# Design review: a helical minibinder against an Actinomycetes ATP-binding protein

The target was an ATP-binding protein from Actinomycetes, possibly a single domain of it: MTEQTGTRELEEITSDDTLEHVHALLADLLRTCPVGDMDAMQFELALAEIGANIIEHARDGSTVHLRLEVEVTPDRIEARYRDDGHPARVDLDAVSLPEDVAERGRGLAIAVRVLDELSYRRSDGHNLWRLVRNRTA

The starting design was an 81-residue, three-helix minibinder: MSEEERKLAEKAYKKGVKLGKKLMKISKNDKEIKEFLEILGEMLEFYFELLPTGSKVVQSMFNTIVSMIETVYELYDEKNQ

The site was mostly helical. The target offered a nonpolar stretch formed by M38, M41 and L45, a patch around L19, A48, A52 and I55, and a loop from R106 to L108 leading into I110. Its nearby charged residues included D16, E20, D37, E44, E49, E56 and R113.

Every structure and binding outcome described here was computed, and none was measured. Each trial edited the best design so far, called the template, and was compared with it.

## Trial 1: M to V at position 68

The variant with M to V at position 68 was predicted to bind the target far worse. Binder M68, on helix 3, had rested against target L45, and with valine no reliable pose emerged. Valine is shorter and branches near the backbone, so it may have been unable to reproduce methionine's fit. The starting design remained the template.

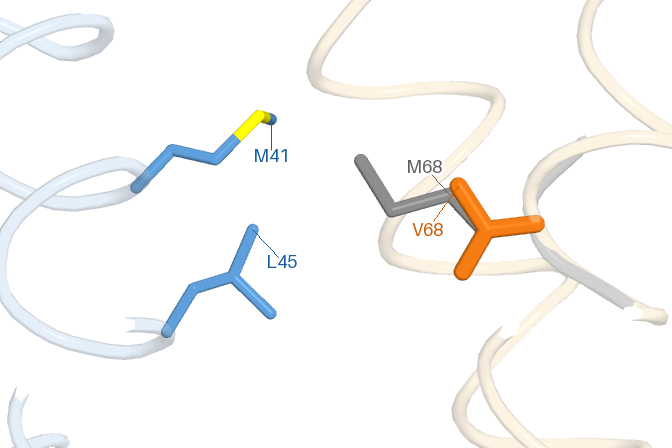
M to V at position 68 is shown with target M41 and L45, with the old side chain gray, the new one orange and the target's residues blue. Only one of the repeated predictions is pictured each time, with dashes for its possible hydrogen bonds; only those that persist from model to model count as bonds in the text.

## Trial 2: L to M at position 23, F to M at 36, M to F at 61

These three binder edits, one per helix, greatly weakened predicted binding and were dropped. Binder L23 and F36 had shared target M38 and M41, while binder M61 had covered target L19, A48 and A52. The variant could not be placed with confidence. All three replacements were hydrophobic, which suggested that shape mattered at one or more of these positions.

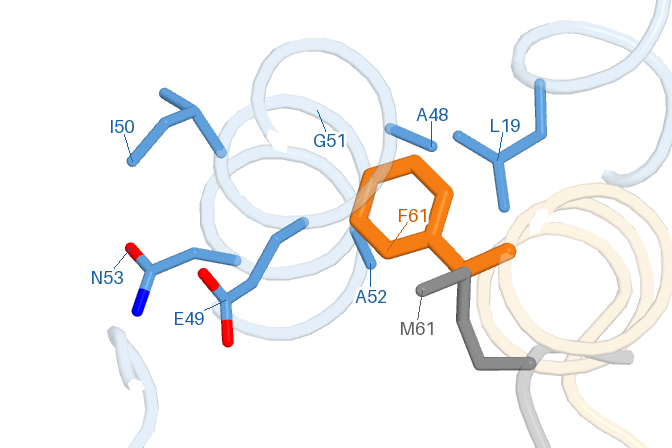
M to F at position 61 is shown with target residues including L19, A48 and A52.

## Trial 3: E to F at position 32

The variant with E to F at position 32 showed much poorer predicted binding and was discarded. Binder E32, on helix 2, had only grazed target M38, yet its replacement left no dependable pose. That slight contact did not explain so large a loss.

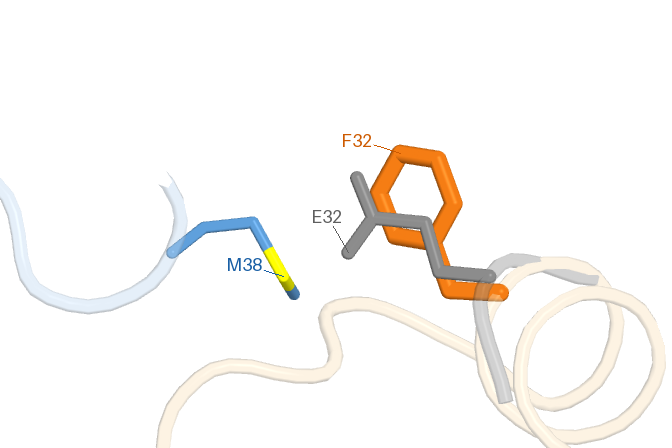
E to F at position 32 is shown beside target M38.

## Trial 4: K to Y at position 22, M to V at 43, E to D at 49

This variant was predicted to bind far worse, so the template stood. Binder K22 had lain against target D37 and M41, binder M43 had met target I110, and binder E49 had brushed target R106. With three edits and no trustworthy pose, the loss could not be traced to one position.

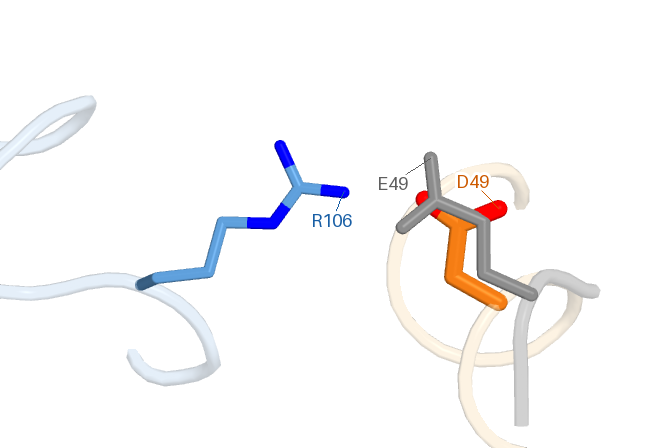
E to D at position 49 is shown beside target R106.

## Trial 5: K to R at position 11, M to I at 43, M to W at 61

Together, these binder edits sharply weakened modelled binding and were not kept. Binder K11 had formed a salt bridge with target E20, and both methionines had made nonpolar contacts. No convincing complex emerged. Arginine preserved the charge, so branching at 43 or bulk at 61 seemed likelier causes, though neither was tested alone.

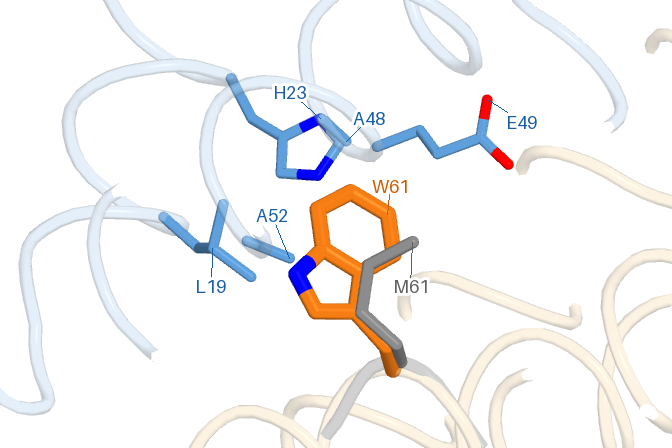
M to W at position 61 is shown with target L19, H23, A48, E49 and A52.

## Trial 6: K to E at positions 15 and 22, S to F at 27

The variant showed far poorer computed binding and was set aside. Binder K15 had touched target H23 and paired with target E44, binder K22 had lain beside target D37, and binder S27 had skimmed target M38. The new pose was uncertain. Two glutamates facing acidic residues may have been repelled, although the phenylalanine in the loop could also have contributed.

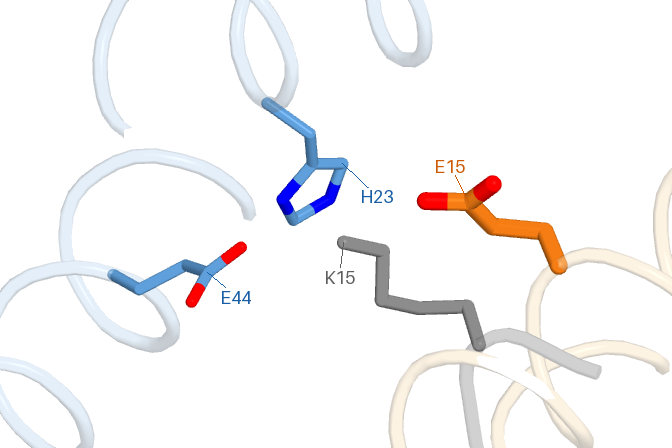
K to E at position 15 is shown with target H23 and E44.

## Trial 7: I to K at position 26, N to S at 29, F to Y at 36

This variant was predicted to bind the target much worse and was rejected. Binder I26 had pressed against target D37 and M38, whereas lysine scarcely reached M38. Binder F36 had spanned target M38, M41, Q42 and L45, of which tyrosine kept only M38. Position 29 made no stable contact in either form. The pose shifted, and binder V57 and M61 lost some packing, possibly because the added polar groups suited the nonpolar stretch poorly.

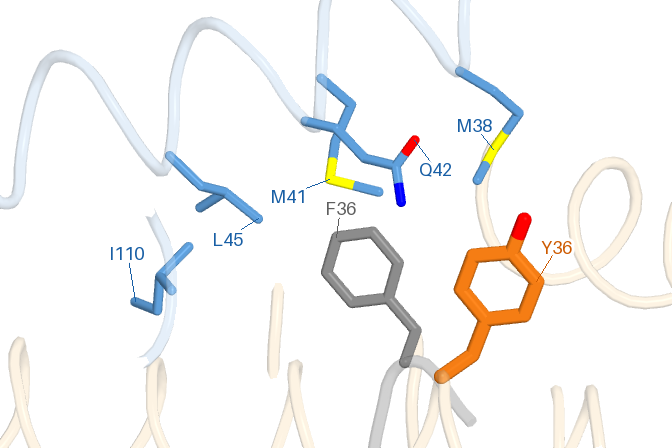
F to Y at position 36 is shown with target M38, M41, Q42, L45 and I110.

## Trial 8: L to R at position 8

On helix 1, L to R at position 8 strengthened predicted binding, and the variant became the template. Binder L8 had made only glancing contact with target D16, and the arginine found no steady partner. Elsewhere, binder M68 gained packing against target M41. A positive charge may have suited this acidic edge of the site, but no direct contact accounted for the gain.

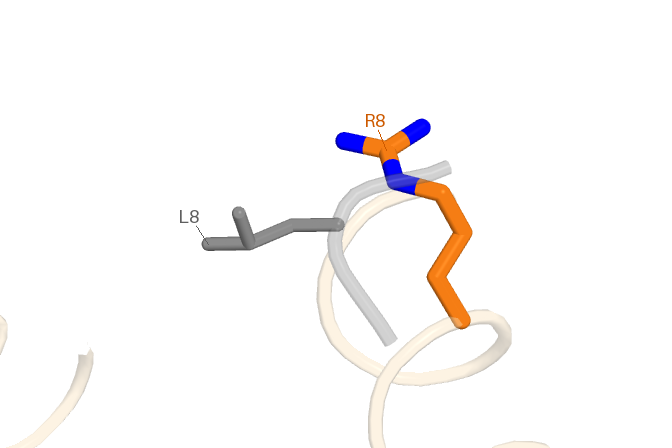
L to R at position 8 is shown, with no target residue close enough to draw.

## Trial 9: F to Y at position 36, E to I at 42, M to L at 68

The variant showed much poorer predicted binding and was not carried forward. Binder F36 and M68 had both packed along the target helix bearing M41, and binder E42 had formed a salt bridge with target R113, which isoleucine could not make. No reliable pose remained, and any of the edits could have been responsible.

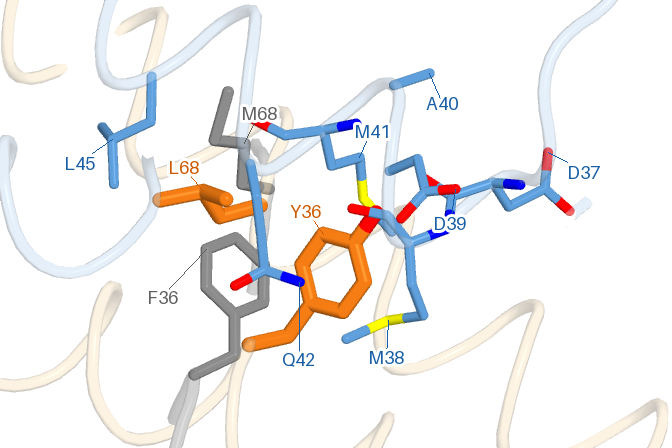
F to Y at position 36 and M to L at 68 are shown with target residues including M38, M41, Q42 and L45.

## Trial 10: E to S at position 32, F to Q at 36, M to R at 43

This variant was predicted to bind worse, leaving the template unchanged. In that template, binder E32 had contacted target M38, Q42 and R133, but serine held none of them. Binder Q36 hydrogen-bonded to target Q42 while giving up target M41. Binder R43 formed a salt bridge with target E49 and kept target I110, but lost target L45. The new polar bonds apparently did not repay the lost contacts.

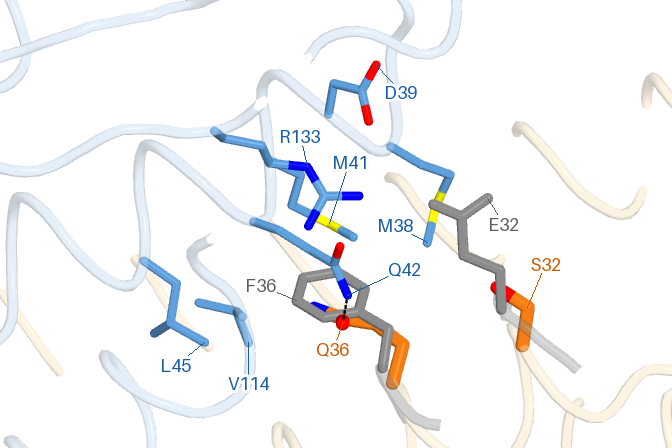
F to Q at position 36 and E to S at 32 are shown with target residues including M38, M41, Q42 and R133.

## Trial 11: V to R at position 58, T to D at 64, M to F at 68

All on helix 3, these binder edits greatly weakened computed binding and were dropped. Binder R58 gained a salt bridge with target E56, which valine had hardly reached. However, binder D64 lost threonine's hydrogen bond to target H23, and binder F68 retained target M41 but not E44 or L45. The pose moved, perhaps because the rigid ring or the added charges did not fit the previous arrangement.

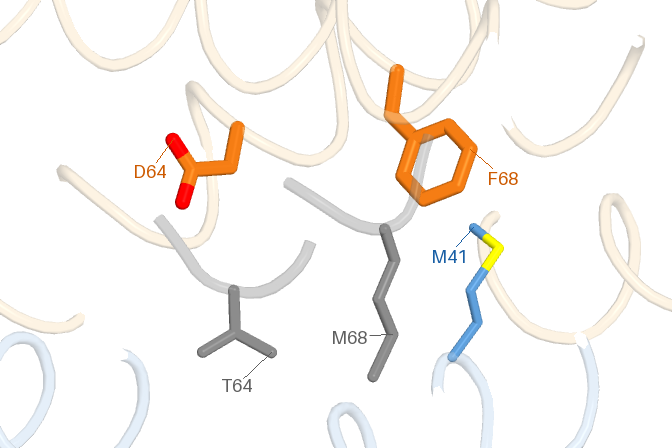
M to F at position 68 and T to D at 64 are shown with target M41.

## Trial 12: K to H at position 15

The variant with K to H at position 15 showed poorer predicted binding and was not adopted. Binder K15 had no lasting contact in this template, while histidine lay against target H23 and hydrogen-bonded to target E44. As the pose shifted, helix 1 gained salt bridges to target D17 and E20, but binder E32 lost target R133 and binder F36 lost target M38. These mixed changes did not clearly explain the decline.

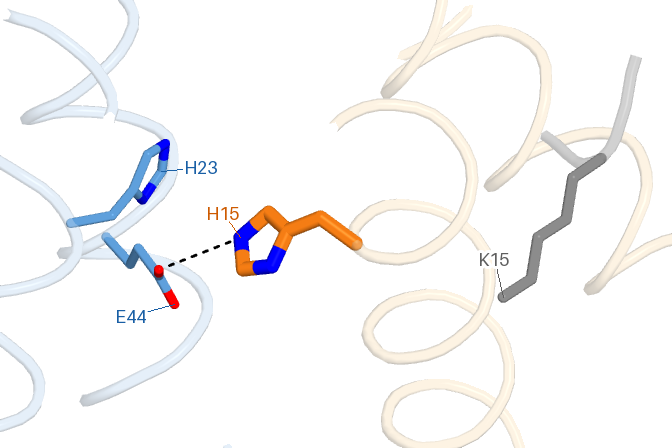
K to H at position 15 is shown with target H23 and E44.

## Trial 13: M to S at position 43, S to R at 55, V to W at 57

This variant was predicted to bind about as well, and the template was retained. Binder S43 traded methionine's packing for a hydrogen bond to target R106. Binder R55 replaced a hydrogen bond to target E56 with salt bridges to target D16 and E56, but approached the like-charged target R59. Binder W57 gained target L19 and lost target I55, while binder M61 lost target A52. Gains and losses may have cancelled.

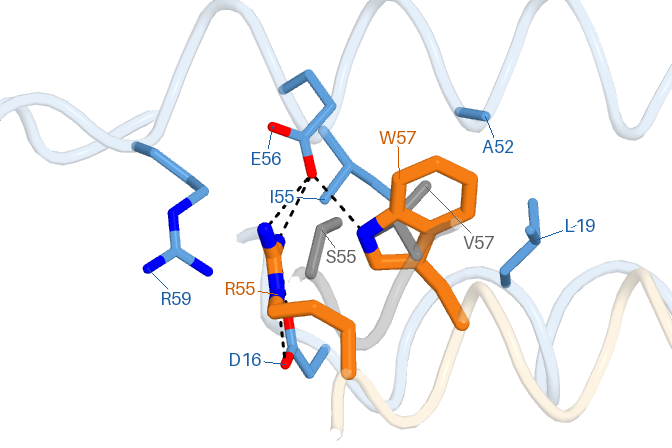
V to W at position 57 and S to R at 55 are shown with target D16, L19, A52, I55, E56 and R59.

## Trial 14: K to R at position 18

On helix 1, K to R at position 18 left predicted binding essentially as it was, and the template stayed. Neither side chain engaged the target steadily, and the charge was conserved, which was consistent with a neutral result.

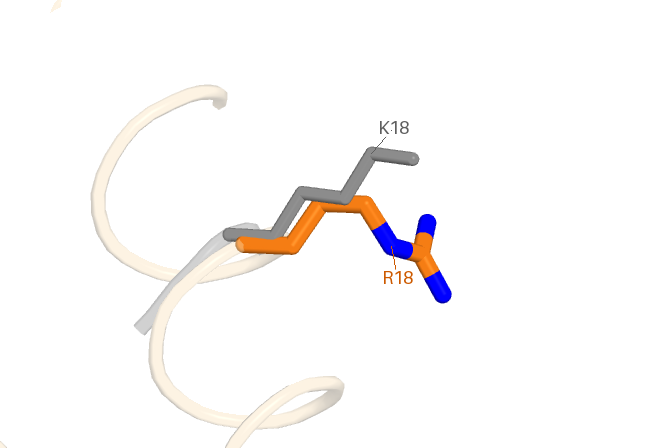
K to R at position 18 is shown, with no target residue near enough to draw.

## Trial 15: K to H at position 15, K to R at 18, M to Q at 43

The variant showed better predicted binding and became the template. Binder M43 had packed against target L45, E49 and I110. Glutamine kept I110, added target G107 and A109, and hydrogen-bonded to target E49 and the G107 backbone. In the shifted pose, binder H15 hydrogen-bonded to target E20 and touched target H23, while binder R18 formed a salt bridge with target E44. Neither lysine had held a steady contact. Binder R8 now reached target D16 and D17, and binder E32 let go of target M38 and R133.

Separately, the edit at 15 had hurt and the edit at 18 had been neutral. Glutamine's amide may have anchored a pose in which both became useful, but it was never tried alone, so the credit belonged to the combination.

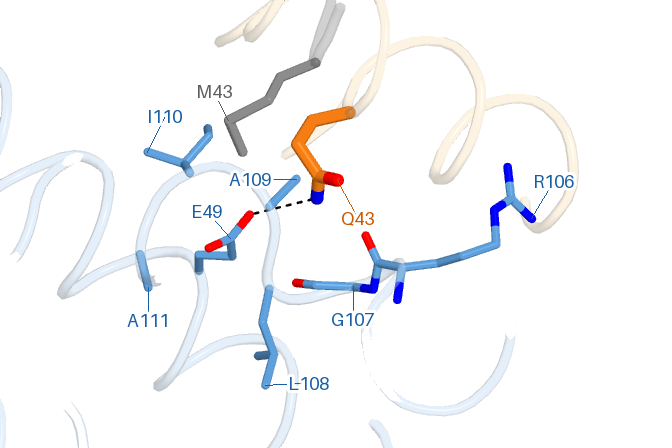
M to Q at position 43 is shown with target E49 and R106 through A111.

## Trial 16: L to Y at position 23, Q to I at 43, S to F at 55

This variant was predicted to bind far worse and was discarded. Binder L23 had sat against target M41, and binder S55 had hydrogen-bonded to target E56. No credible pose was found. The replacements at 43 and 55 could not form side-chain hydrogen bonds, a plausible cause, though crowding by tyrosine was also possible.

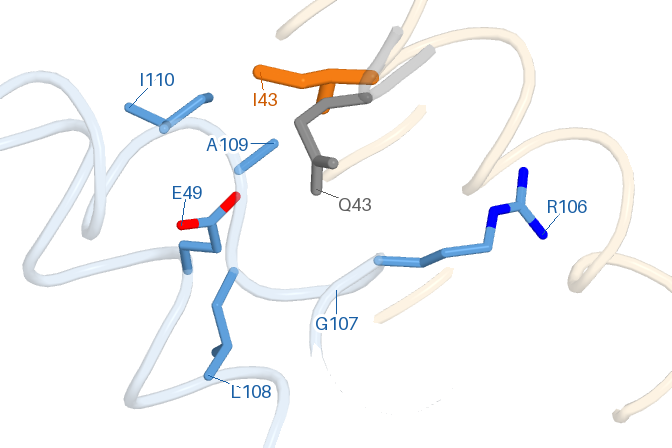
Q to I at position 43 is shown with target E49 and R106 through I110.

## Trial 17: I to L at position 39

On helix 2, I to L at position 39 left modelled binding about the same, so isoleucine stayed. Leucine preserved the packing against target I110 and R113 and added A109. Binder Q43 moved a hydrogen bond from the backbone of target G107 to that of R106. Either isomer appeared able to cover this surface.

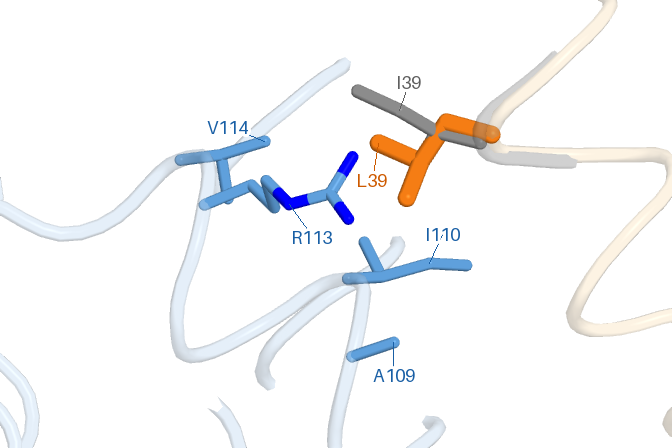
I to L at position 39 is shown with target A109, I110, R113 and V114.

## Trial 18: F to Q at position 46, Y to D at 47, K to R at 56

The variant showed far poorer predicted binding and was rejected. Binder Q46 kept phenylalanine's contact with target R106 and hydrogen-bonded to the backbone of target G107, while binder R56 added a salt bridge with target D16. However, binder D47 lost tyrosine's light contacts with target E49, A52 and G107, and binder Q43 lost its hydrogen bonds. One or both aromatic rings may have helped hold that glutamine in place.

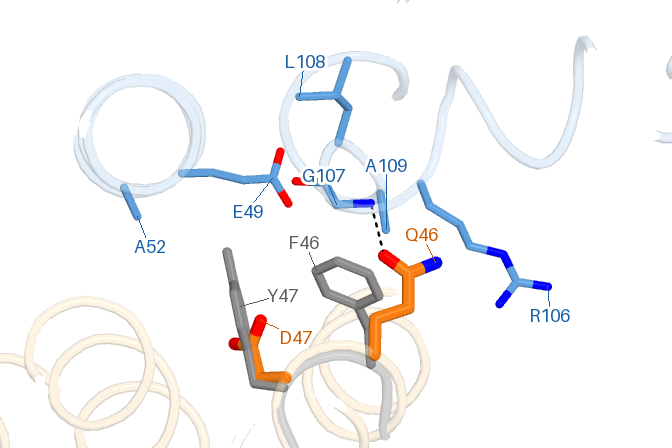
F to Q at position 46 and Y to D at 47 are shown with target E49, A52 and R106 through A109.

## The resulting design

The best design came from trial 15: MSEEERKRAEKAYKHGVRLGKKLMKISKNDKEIKEFLEILGEQLEFYFELLPTGSKVVQSMFNTIVSMIETVYELYDEKNQ

It carried L to R at position 8, K to H at 15, K to R at 18 and M to Q at 43. It was predicted to bind far better than the start, with a confidently modelled interface.

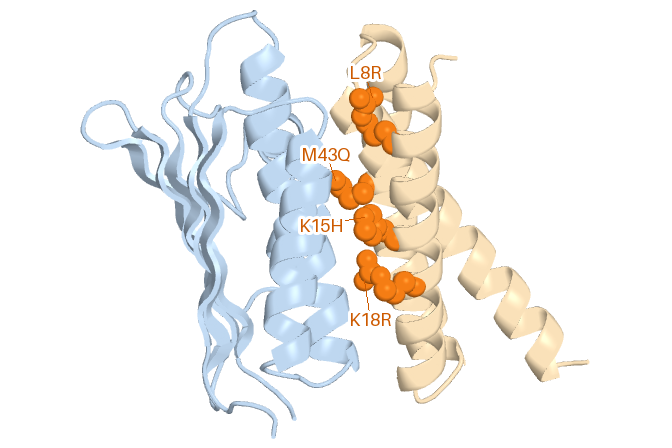
The whole final complex is shown with the target pale blue, the binder pale orange and the side chains that differ from the start as orange spheres.

## What this target wanted from a binder

The predictions favored a closely fitted hydrophobic centre. Binder L19, L23, I26, F36 and M68 covered the stretch formed by target M38, M41 and L45, while binder V57 and M61 covered the patch around target L19 and A52. The case for methionine at 68 was the most direct. Support for phenylalanine at 36 and methionine at 61 came only from combined edits, and position 39 accepted isoleucine or leucine.

Around that centre, they favored basic or hydrogen-bonding side chains facing the target's acids: binder R8 at target D17, binder H15 at target E20, binder R18 at target E44 and binder S55 at target E56. Binder E42 and E49 supplied negative partners for target R113 and R106, respectively. Binder Q43, beside the aromatic F46, linked target E49 to the loop backbone, and was favored as a set with binder H15 and R18.

The predictions argued against valine at binder position 68 and phenylalanine at 32. With less certainty, because the edits came in groups, they also disfavored aromatics at 61, polar replacements at 36, valine or isoleucine at 43, acids at 15 and 22, and removal of the rings at 46 and 47. New salt bridges did not by themselves ensure better predicted binding when existing packing or hydrogen bonds were lost.